Engineer: The target is a histidine phosphatase family protein from Chloroflexota.

Target sequence: MKHLIVVRHSVSQQEPGKSSHEWGLTDEGRARLTLLAEQVEKYKLTHIYAGPEPKMELTGQGLAAALGVACTTDNHLHETRRDTAPYFEDVDQFREAIKAAIDEPHALLYGEETFDDAYERVDTRIAELASIHEGQSFGVVTGGTVIALFVNRKAGLDTYKVWRSLRMPCYAVFTLPDLAFVELVTAPFKR

Starting binder: MEDDEDRKGAIQAVIKALQKVKEKISASEEFDEDIESELKFLFSLLKELDPDKYQFYLYNFFL

Predicted complex (target, then binder):
């Protein structure tokens, strides 16, 4: 049985004066990649693809190095776009906006793409990568919102509950080539 | 000038505290009401100190 591992990037380092697209990983976030590699080594991944954000690239590079495989940056594996996101009064209003976009995934309520568009972008690219890696297992590194959308559409898991539950890093497992859901590991390590 | 340095120092302290909360949440298996309250309090402080940084960090905290 071959598998796709969909990884949420590890803990990003908040760097004042830099765009969030330029933020790397914390020391703790890098250390967690060893634990992640130990948990997914049984899937015998042959390649890691990482979204273009630094936290995704660094997660993918660290995971790939620990597994002894190559890592390739893939521009389609980015998080839901948020450059034009509106002002929110507080954390609760931000979470309500995410929930609203989940509930109305065809509407442009948040950022520059609908949640339907974000799902289709990642799903299309994963299908292309699966064709390239026919008969092989591989991993992709992306963002938590994308993962929540993907597991909802593939397995019917509640998108908002998943979105709230994902830790950094974490992963979901699917069979290849059918993309049948196997498991969601929201917290692959303990404090 | 002194108030400006105090404000910059307070902003840095809140951002640093948010980073620690982010690491705690990212490792926690269970919901913690005390951590959630701390998170909301820190963002309310950042909003008062620097509304632009507040907006920026709010989006990027959860993503």
């Amino acid at each position: 049985m071959k598998h796709l591992i969909v990884v949420r990037h590890s803990v990003s380092q908040q760097e004042p004066g830099k765009s969030s697209h330029e933020w790397g990983l914390t020391d703790e976030g890098r250390a967690r990649l060893t634990l992640l590699a130990e948990q997914v080594e049984k899937y015998k991944l042959t390649h890691i693809y990482a979204g273009p954000e630094p936290k995704m690239e660094l997660t993918g590079q660290g995971l790939a190095a620990a597994l002894g495989v190559a890592c390739t940056t893939d521009n389609h594996l980015h998080e839901t776009r948020r450059d034009t996101a509106p002002y929110f009064e507080d954390v609760d209003q931000f979470r309500e906006a995410i929930k609203a976009a989940i509930d109305e995934p065809h509407a442009l309520l948040y950022g520059e793409e609908t949640f339907d568009d974000a799902y289709e972008r990642v799903d299309t690219r994963i299908a292309e990568l699966a064709s390239i890696h026919e008969g092989q297992s591989f991993g992709v590194v992306t963002g938590g919102t994308v993962i929540a959308l993907f597991v909802n559409r593939k397995a019917g898991l509640d998108t908002y509950k998943v979105w709230r539950s994902l830790r950094m890093p974490c992963y979901a497992v699917f069979t290849l080539p059918d993309l049948a859901f196997v498991e969601l590991v929201t917290a692959p390590f303990k404090r | 000038m002194e108030d400006d340095e105090d404000r910059k120092g307070a902003i840095q302290a809140v951002i640093k505290a948010l980073q620690k909360v982010k690491e705690k949440i990212s490792a926690s298996e269970e919901f913690d009401e005390d951590i959630e309250s701390e998170l909301k309090f820190l963002f309310s402080l950042l909003k008062e100190l620097d509304p632009d940084k507040y907006q920026f960090y709010l989006y990027n905290f959860f993503l």

Analyst: Every structure and every effect on binding here comes from computation, not from an experiment.

Engineer: Does E30P strengthen or weaken the predicted complex?

Analyst: It does neither. The binder's E30 sits in a loop and only grazes target R167. Proline rests against target S165 instead, and binder Q19 picks up packing on target Q13. This peripheral spot seems to tolerate a rigid, uncharged residue without profiting from it, so the starting design stays.

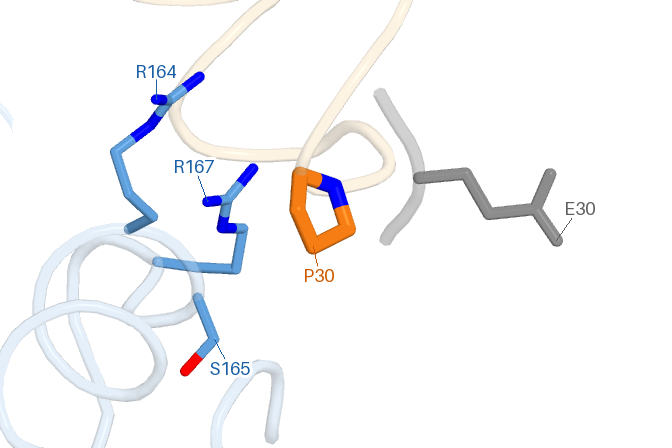
E30P near target R164, S165 and R167, with the old side chain gray, the new one orange and target residues blue. Here and below, any dashes link polar atoms that lie close in one sampled model; the text follows the consensus of the predictions, so the two can differ.

Engineer: Is the K24W/L39Q variant predicted to bind more strongly?

Analyst: No, it appears to bind more weakly, and both edits are dropped. In the binder's first helix, K24 has no lasting target contact, while tryptophan lies against target R191. In the second helix, L39 only brushes target R95, while glutamine hydrogen-bonds to it. These added contacts don't explain the decline, and neither edit can be blamed individually.

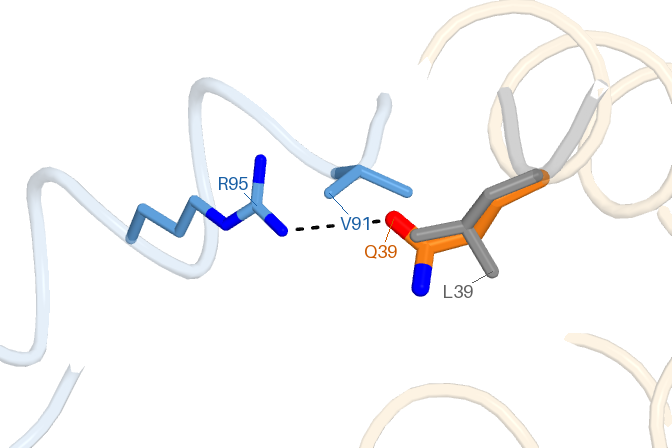
L39Q with target V91 and R95.

Engineer: Is Y59W expected to make a worse binder than the best design so far?

Analyst: No, it should bind about the same. Y59, in the binder's third helix, nestles against target A85, P86, F88, F94 and Y110. The larger tryptophan keeps these and reaches target R82 and I98. However, hydrogen bonds from binder Q19 to target Q14 and binder S26 to target M168 disappear, perhaps offsetting the extra packing. Tyrosine stays.

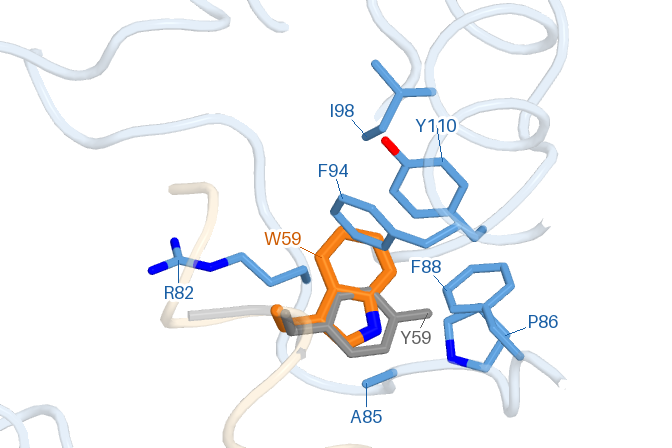
Y59W among target R82, A85, P86, F88, F94, I98 and Y110.

Engineer: Can I order S26F/Y59I without worrying about losing binding?

Analyst: Yes, binding is predicted to improve, making this the best design so far. At binder position 26, in the first helix, serine hydrogen-bonds to target R32 and touches target M168. Phenylalanine bonds to R32 through its backbone, keeps the backbone pairing with M168, and packs against both M168 and target R167. Binder I59 gives up target A85, P86 and Y110, but holds F88 and F94 and adds R82.

A ring suits the long, greasy stretches of arginine and methionine, which may contribute, but the edits arrive together and share the credit.

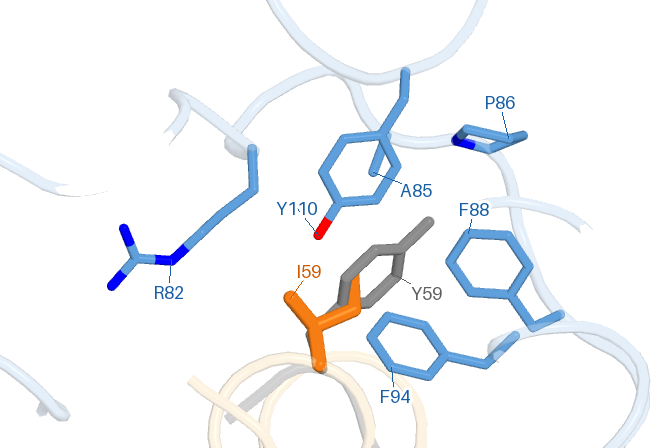
Y59I among target R82, A85, P86, F88, F94 and Y110.

Engineer: Pick the right word for the F26Y variant's predicted binding: stronger or weaker?

Analyst: Neither; about equal. Tyrosine still lies against target R167 and M168 and keeps the backbone bond to target R32, though the backbone pairing with M168 goes. Its hydroxyl finds no partner on the target, suggesting that the ring does the work. F26 stays.

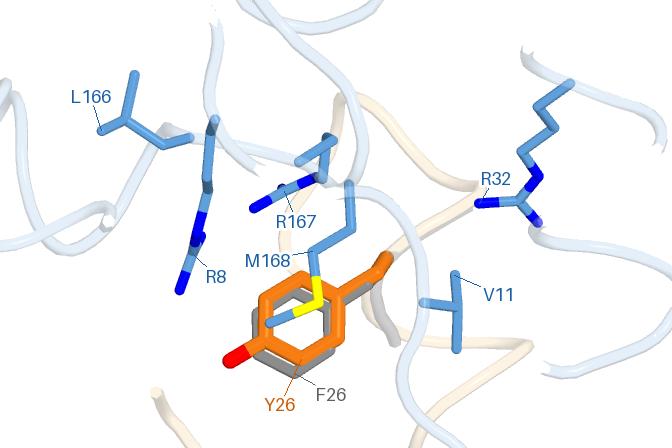
F26Y with target R8, V11, R32, L166, R167 and M168.

Engineer: Does F26L strengthen or weaken the modelled complex?

Analyst: It weakens it, so F26 remains. Leucine touches target V11, R167 and M168, but loses the backbone bonds to target R32 and M168. Nearby, binder E23 lets go of target T26, and binder K22 of target V11. Since tyrosine is tolerated and leucine is not, a flat aromatic ring probably seats this helix better than a branched aliphatic chain does.

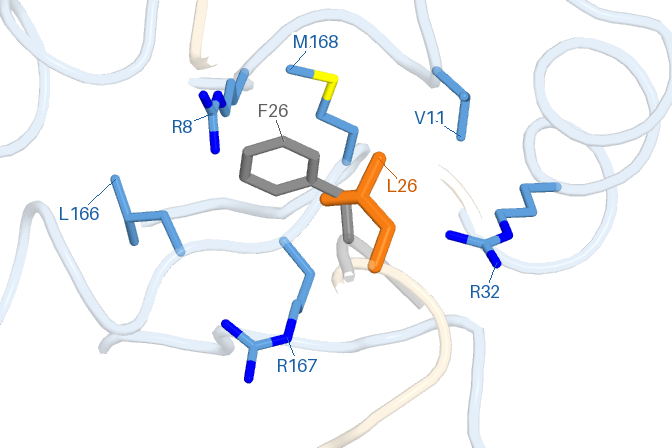
F26L with target R8, V11, R32, L166, R167 and M168.

Engineer: Is K22Q/Y57T predicted to bind the target more strongly?

Analyst: No, it appears to bind far more weakly and is discarded. In the best design so far, binder K22 stretches along target V11 and M168 and hydrogen-bonds to target S12. Binder Y57 covers target Q14 and W23 and bonds to the backbone of target E15. The variant cannot be placed on the target with confidence, so its contacts are unknown. Shortening both side chains may undermine the first and third helices together, but either edit could be responsible.

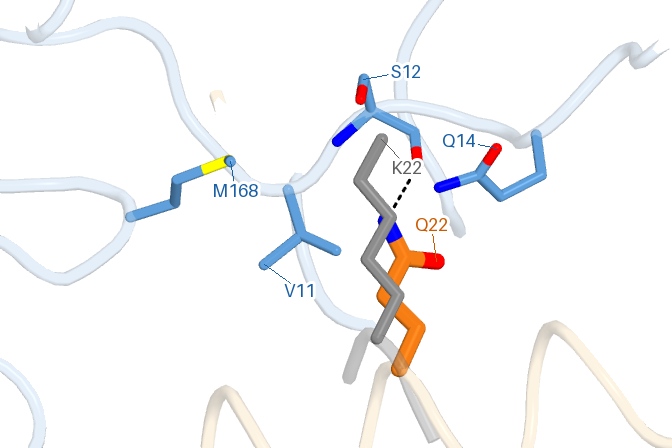
K22Q with target V11, S12, Q14 and M168.

Engineer: Is the binder expected to be worse after F61N than the best design so far?

Analyst: Yes, it is predicted to bind worse, so F61 stays. Both residues, in the binder's third helix, merely skim target Q14 and M168. The changes are next door: binder K22 gains a bond to the target S12 backbone but loses its packing on target V11 and M168, and binder E23 loses its bond to target T26. The ring may brace the first helix in a way that small, polar asparagine cannot.

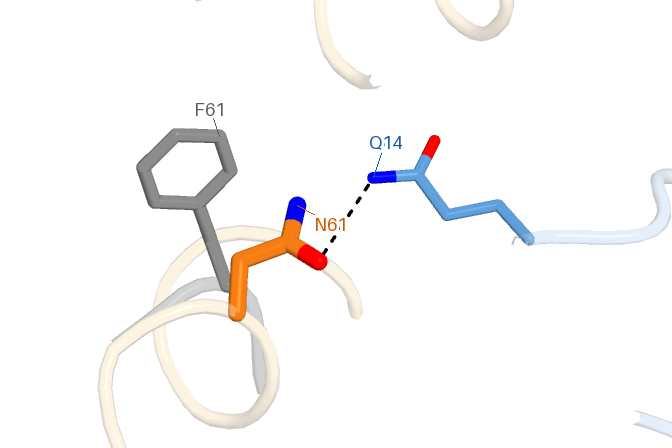
F61N near target Q14.

Engineer: Can I order Q55R without worrying about losing binding?

Analyst: Yes, predicted binding holds steady, though with no gain Q55 is retained. This third-helix glutamine hydrogen-bonds to the backbone of target P86 and F88 and leans on target Y87. The longer arginine bonds to the backbone of target D83 and A85 instead. That loop seems to accept either hydrogen-bond donor.

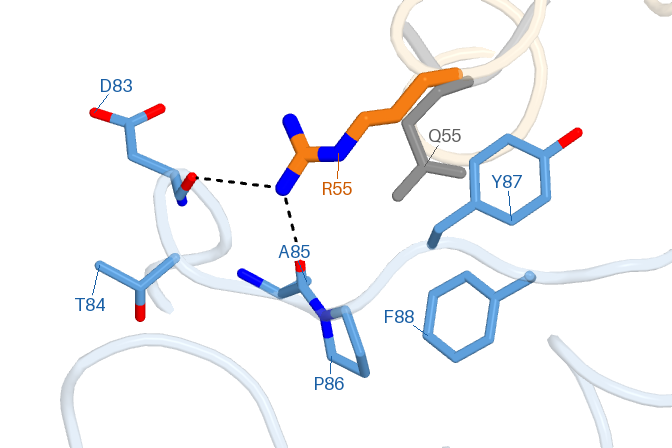
Q55R beside target D83, T84, A85, P86, Y87 and F88.

Engineer: Which word fits the expected binding of E23T/A27D: stronger or weaker?

Analyst: Weaker, and neither edit is kept. Both lie in the binder's first helix. E23 packs against and hydrogen-bonds to target T26, with a backbone bond to target R32; threonine only grazes target V11 and R32. A27 makes little contact, whereas aspartate forms a salt bridge with R32 but sits near the like charge of target E28. Binder F26 also loses its backbone pairing with target M168. Lost bonds, repulsion or both may outweigh the salt bridge.

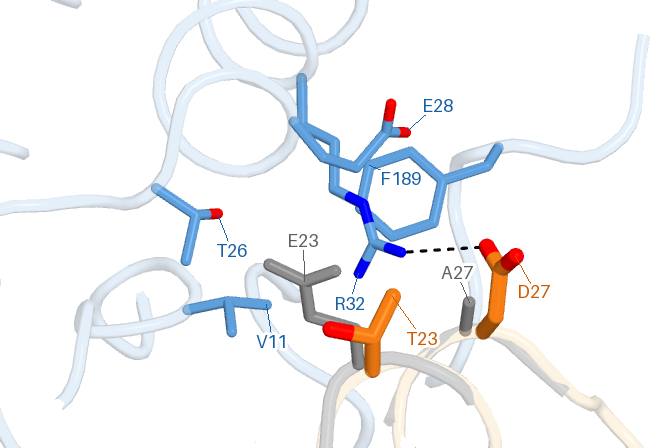
E23T and A27D with target V11, T26, E28, R32 and F189.

Engineer: Does I25V strengthen or weaken the predicted complex?

Analyst: It does neither, and I25 stays. Isoleucine and valine are both branched and hydrophobic, and at this first-helix position both have only glancing contact with target R167. Binder Y57 loses its bond to the target E15 backbone, as it does in the similarly neutral F26Y and Q55R, so that bond looks dispensable.

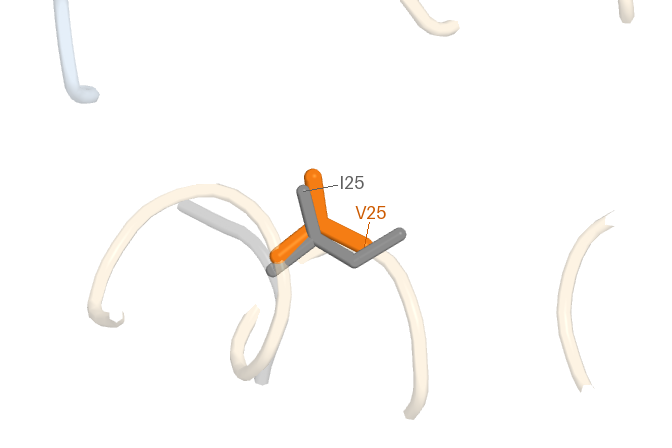
I25V, with no target residue close enough to be drawn.

Engineer: Is the L58F variant predicted to bind more strongly?

Analyst: No, it appears to bind more weakly. From the binder's third helix, L58 fits against target F88, V91 and F94. Phenylalanine loses V91, and its binder neighbor Y57 comes away from target Q14, E15 and W23. The ring may be too bulky here, shifting the helix, and some new first-helix contacts evidently don't compensate. L58 is kept.

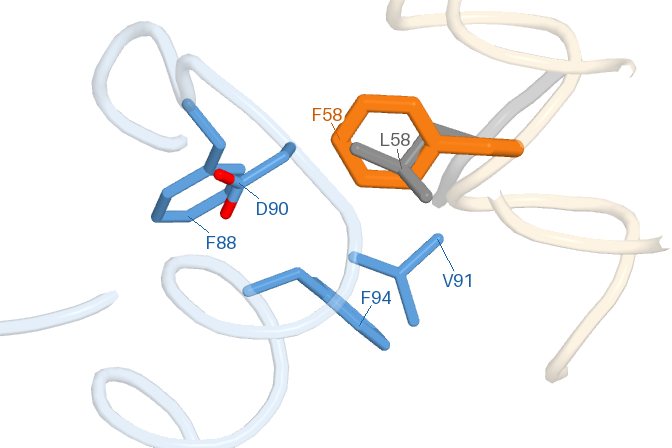
L58F with target F88, D90, V91 and F94.

Engineer: Is Q19N expected to give a worse binder than the best design so far?

Analyst: No, it is predicted to bind better and takes over as the best design so far. Binder Q19, in the first helix, packs on target Q13 and hydrogen-bonds to the backbone of target S12 and Q14. Asparagine keeps Q13 and Q14, while binder K22 picks up the S12 backbone. Binder E23 gains packing on target E28, and binder E29 a backbone bond to target R167, although the third helix sheds some contacts. The shorter amide may let the first helix settle more snugly.

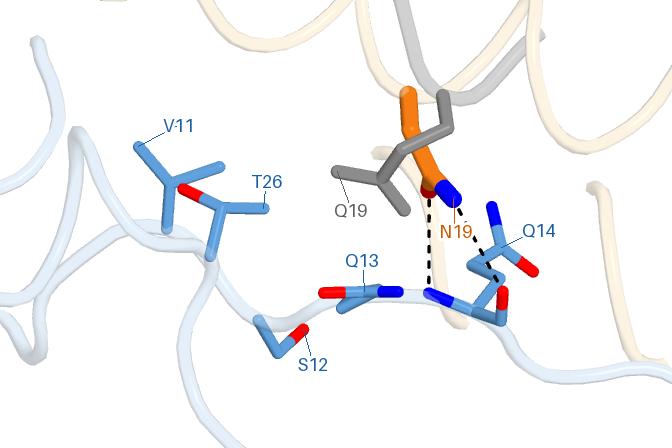
Q19N with target V11, S12, Q13, Q14 and T26.

Engineer: Can I order E30L/L63H without worrying about losing binding?

Analyst: Yes, modelled binding holds steady, but the pair is not adopted. Binder L30 lacks even glutamate's faint contact with target R167. At the binder's tail, L63 packs against target E79, R82 and F94. Histidine keeps the backbone bonds to target H9 and K55, leaves F94, and hydrogen-bonds to target E79, Y110 and T145. Meanwhile, binder E29 loses its bond to R167 and its salt bridge with target K190. Gains and losses may cancel, though the edits can't be separated.

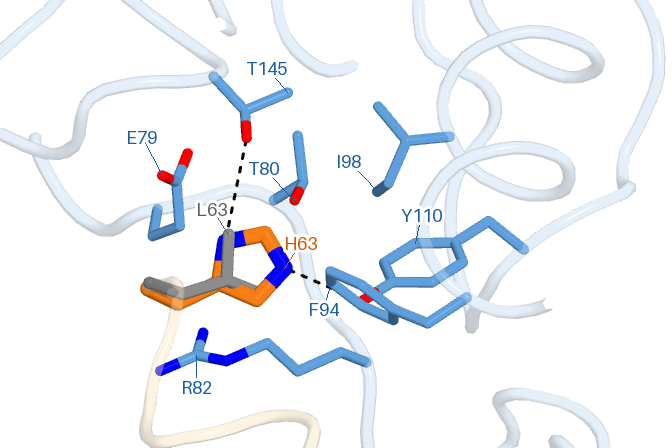
L63H among target E79, T80, R82, F94, I98, Y110 and T145.

Engineer: Is Y57F's predicted binding better described as stronger or weaker?

Analyst: Neither; about equal, so Y57 stays. Phenylalanine preserves the backbone bond to target Q14 and the packing on Q14 and target W23, and adds target P16. Binder E29 loses its salt bridge with target K190. The hydroxyl seems optional when the ring remains.

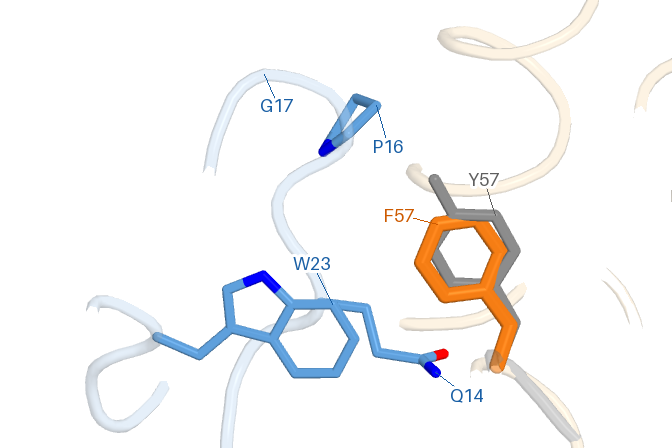
Y57F with target Q14, P16, G17 and W23.

Engineer: Does F56H strengthen or weaken the modelled complex?

Analyst: It does neither, and F56 is retained. Either ring, in the binder's third helix, rests on target S20 and W23. Histidine also hydrogen-bonds to S20, while binder Y57 loses its backbone bond to target Q14. New polar bonds must replace bonds to water, which may be why they bring no net benefit.

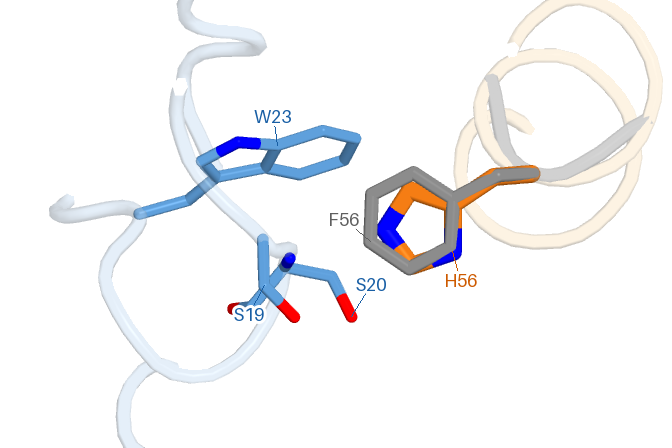
F56H with target S19, S20 and W23.

Engineer: Is E23N predicted to bind the target more strongly?

Analyst: No, it appears comparable, so E23 stays. Like glutamate, asparagine hydrogen-bonds to target T26, packs on target T26 and E28, and keeps the backbone bond to target R32. Binder E29 loses its bond to target R167. Reaching T26 seems to matter more here than carrying a negative charge.

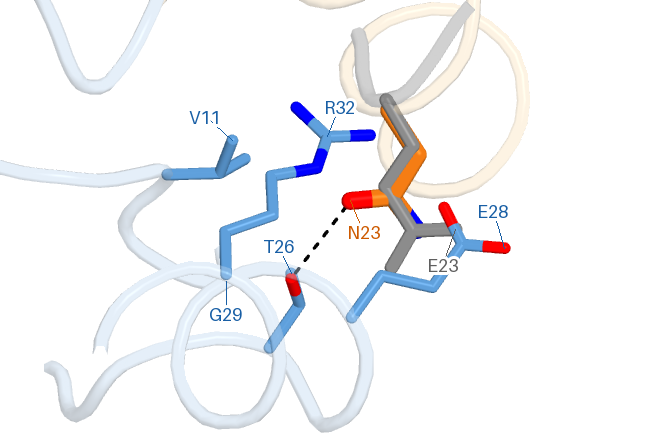
E23N with target V11, T26, E28, G29 and R32.

Engineer: Which design comes out best overall?

Analyst: The one carrying Q19N/S26F/Y59I. It is predicted to bind far better than the starting design, with a confidently modelled interface.

Final binder: MEDDEDRKGAIQAVIKALNKVKEKIFASEEFDEDIESELKFLFSLLKELDPDKYQFYLINFFL

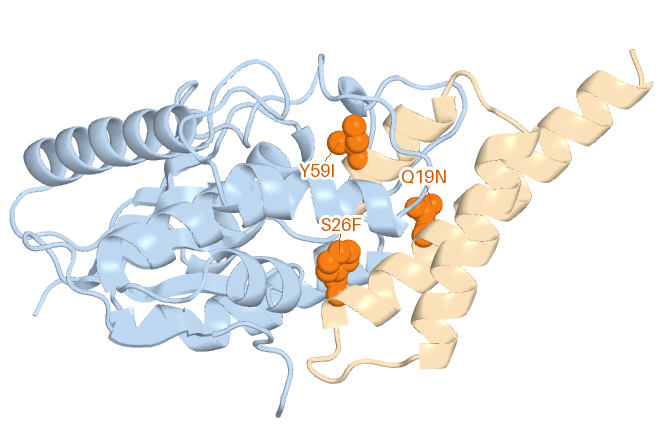
The final complex, with the target pale blue, the binder pale orange and side chains that differ from the start as orange spheres.

Engineer: What does this target want from a binder?

Analyst: In the binder's first helix, the predictions favor a short amide at 19 for the target backbone at Q14, a polar side chain at 23 that reaches target T26, and an aromatic ring at 26 against target R167 and M168.

In the third helix, they favor rings at 56 and 57 against target W23, phenylalanine at 61 as a likely brace, and leucine at 58 with a hydrophobic residue at 59 against target F88 and F94. Binder position 55 accepts glutamine or arginine. The binder's tail bonds to target H9 and K55, while binder E36, K40 and K47 pair with target R95, D92 and E89, though no variant tests those salt bridges.

The predictions argue against leucine at binder position 26, phenylalanine at 58 and asparagine at 61. They also disfavor K24W/L39Q, E23T/A27D and especially K22Q/Y57T, each judged only as a pair. Overall, they seem to reward side chains that keep their neighbors seated on the target more than those that simply add contacts.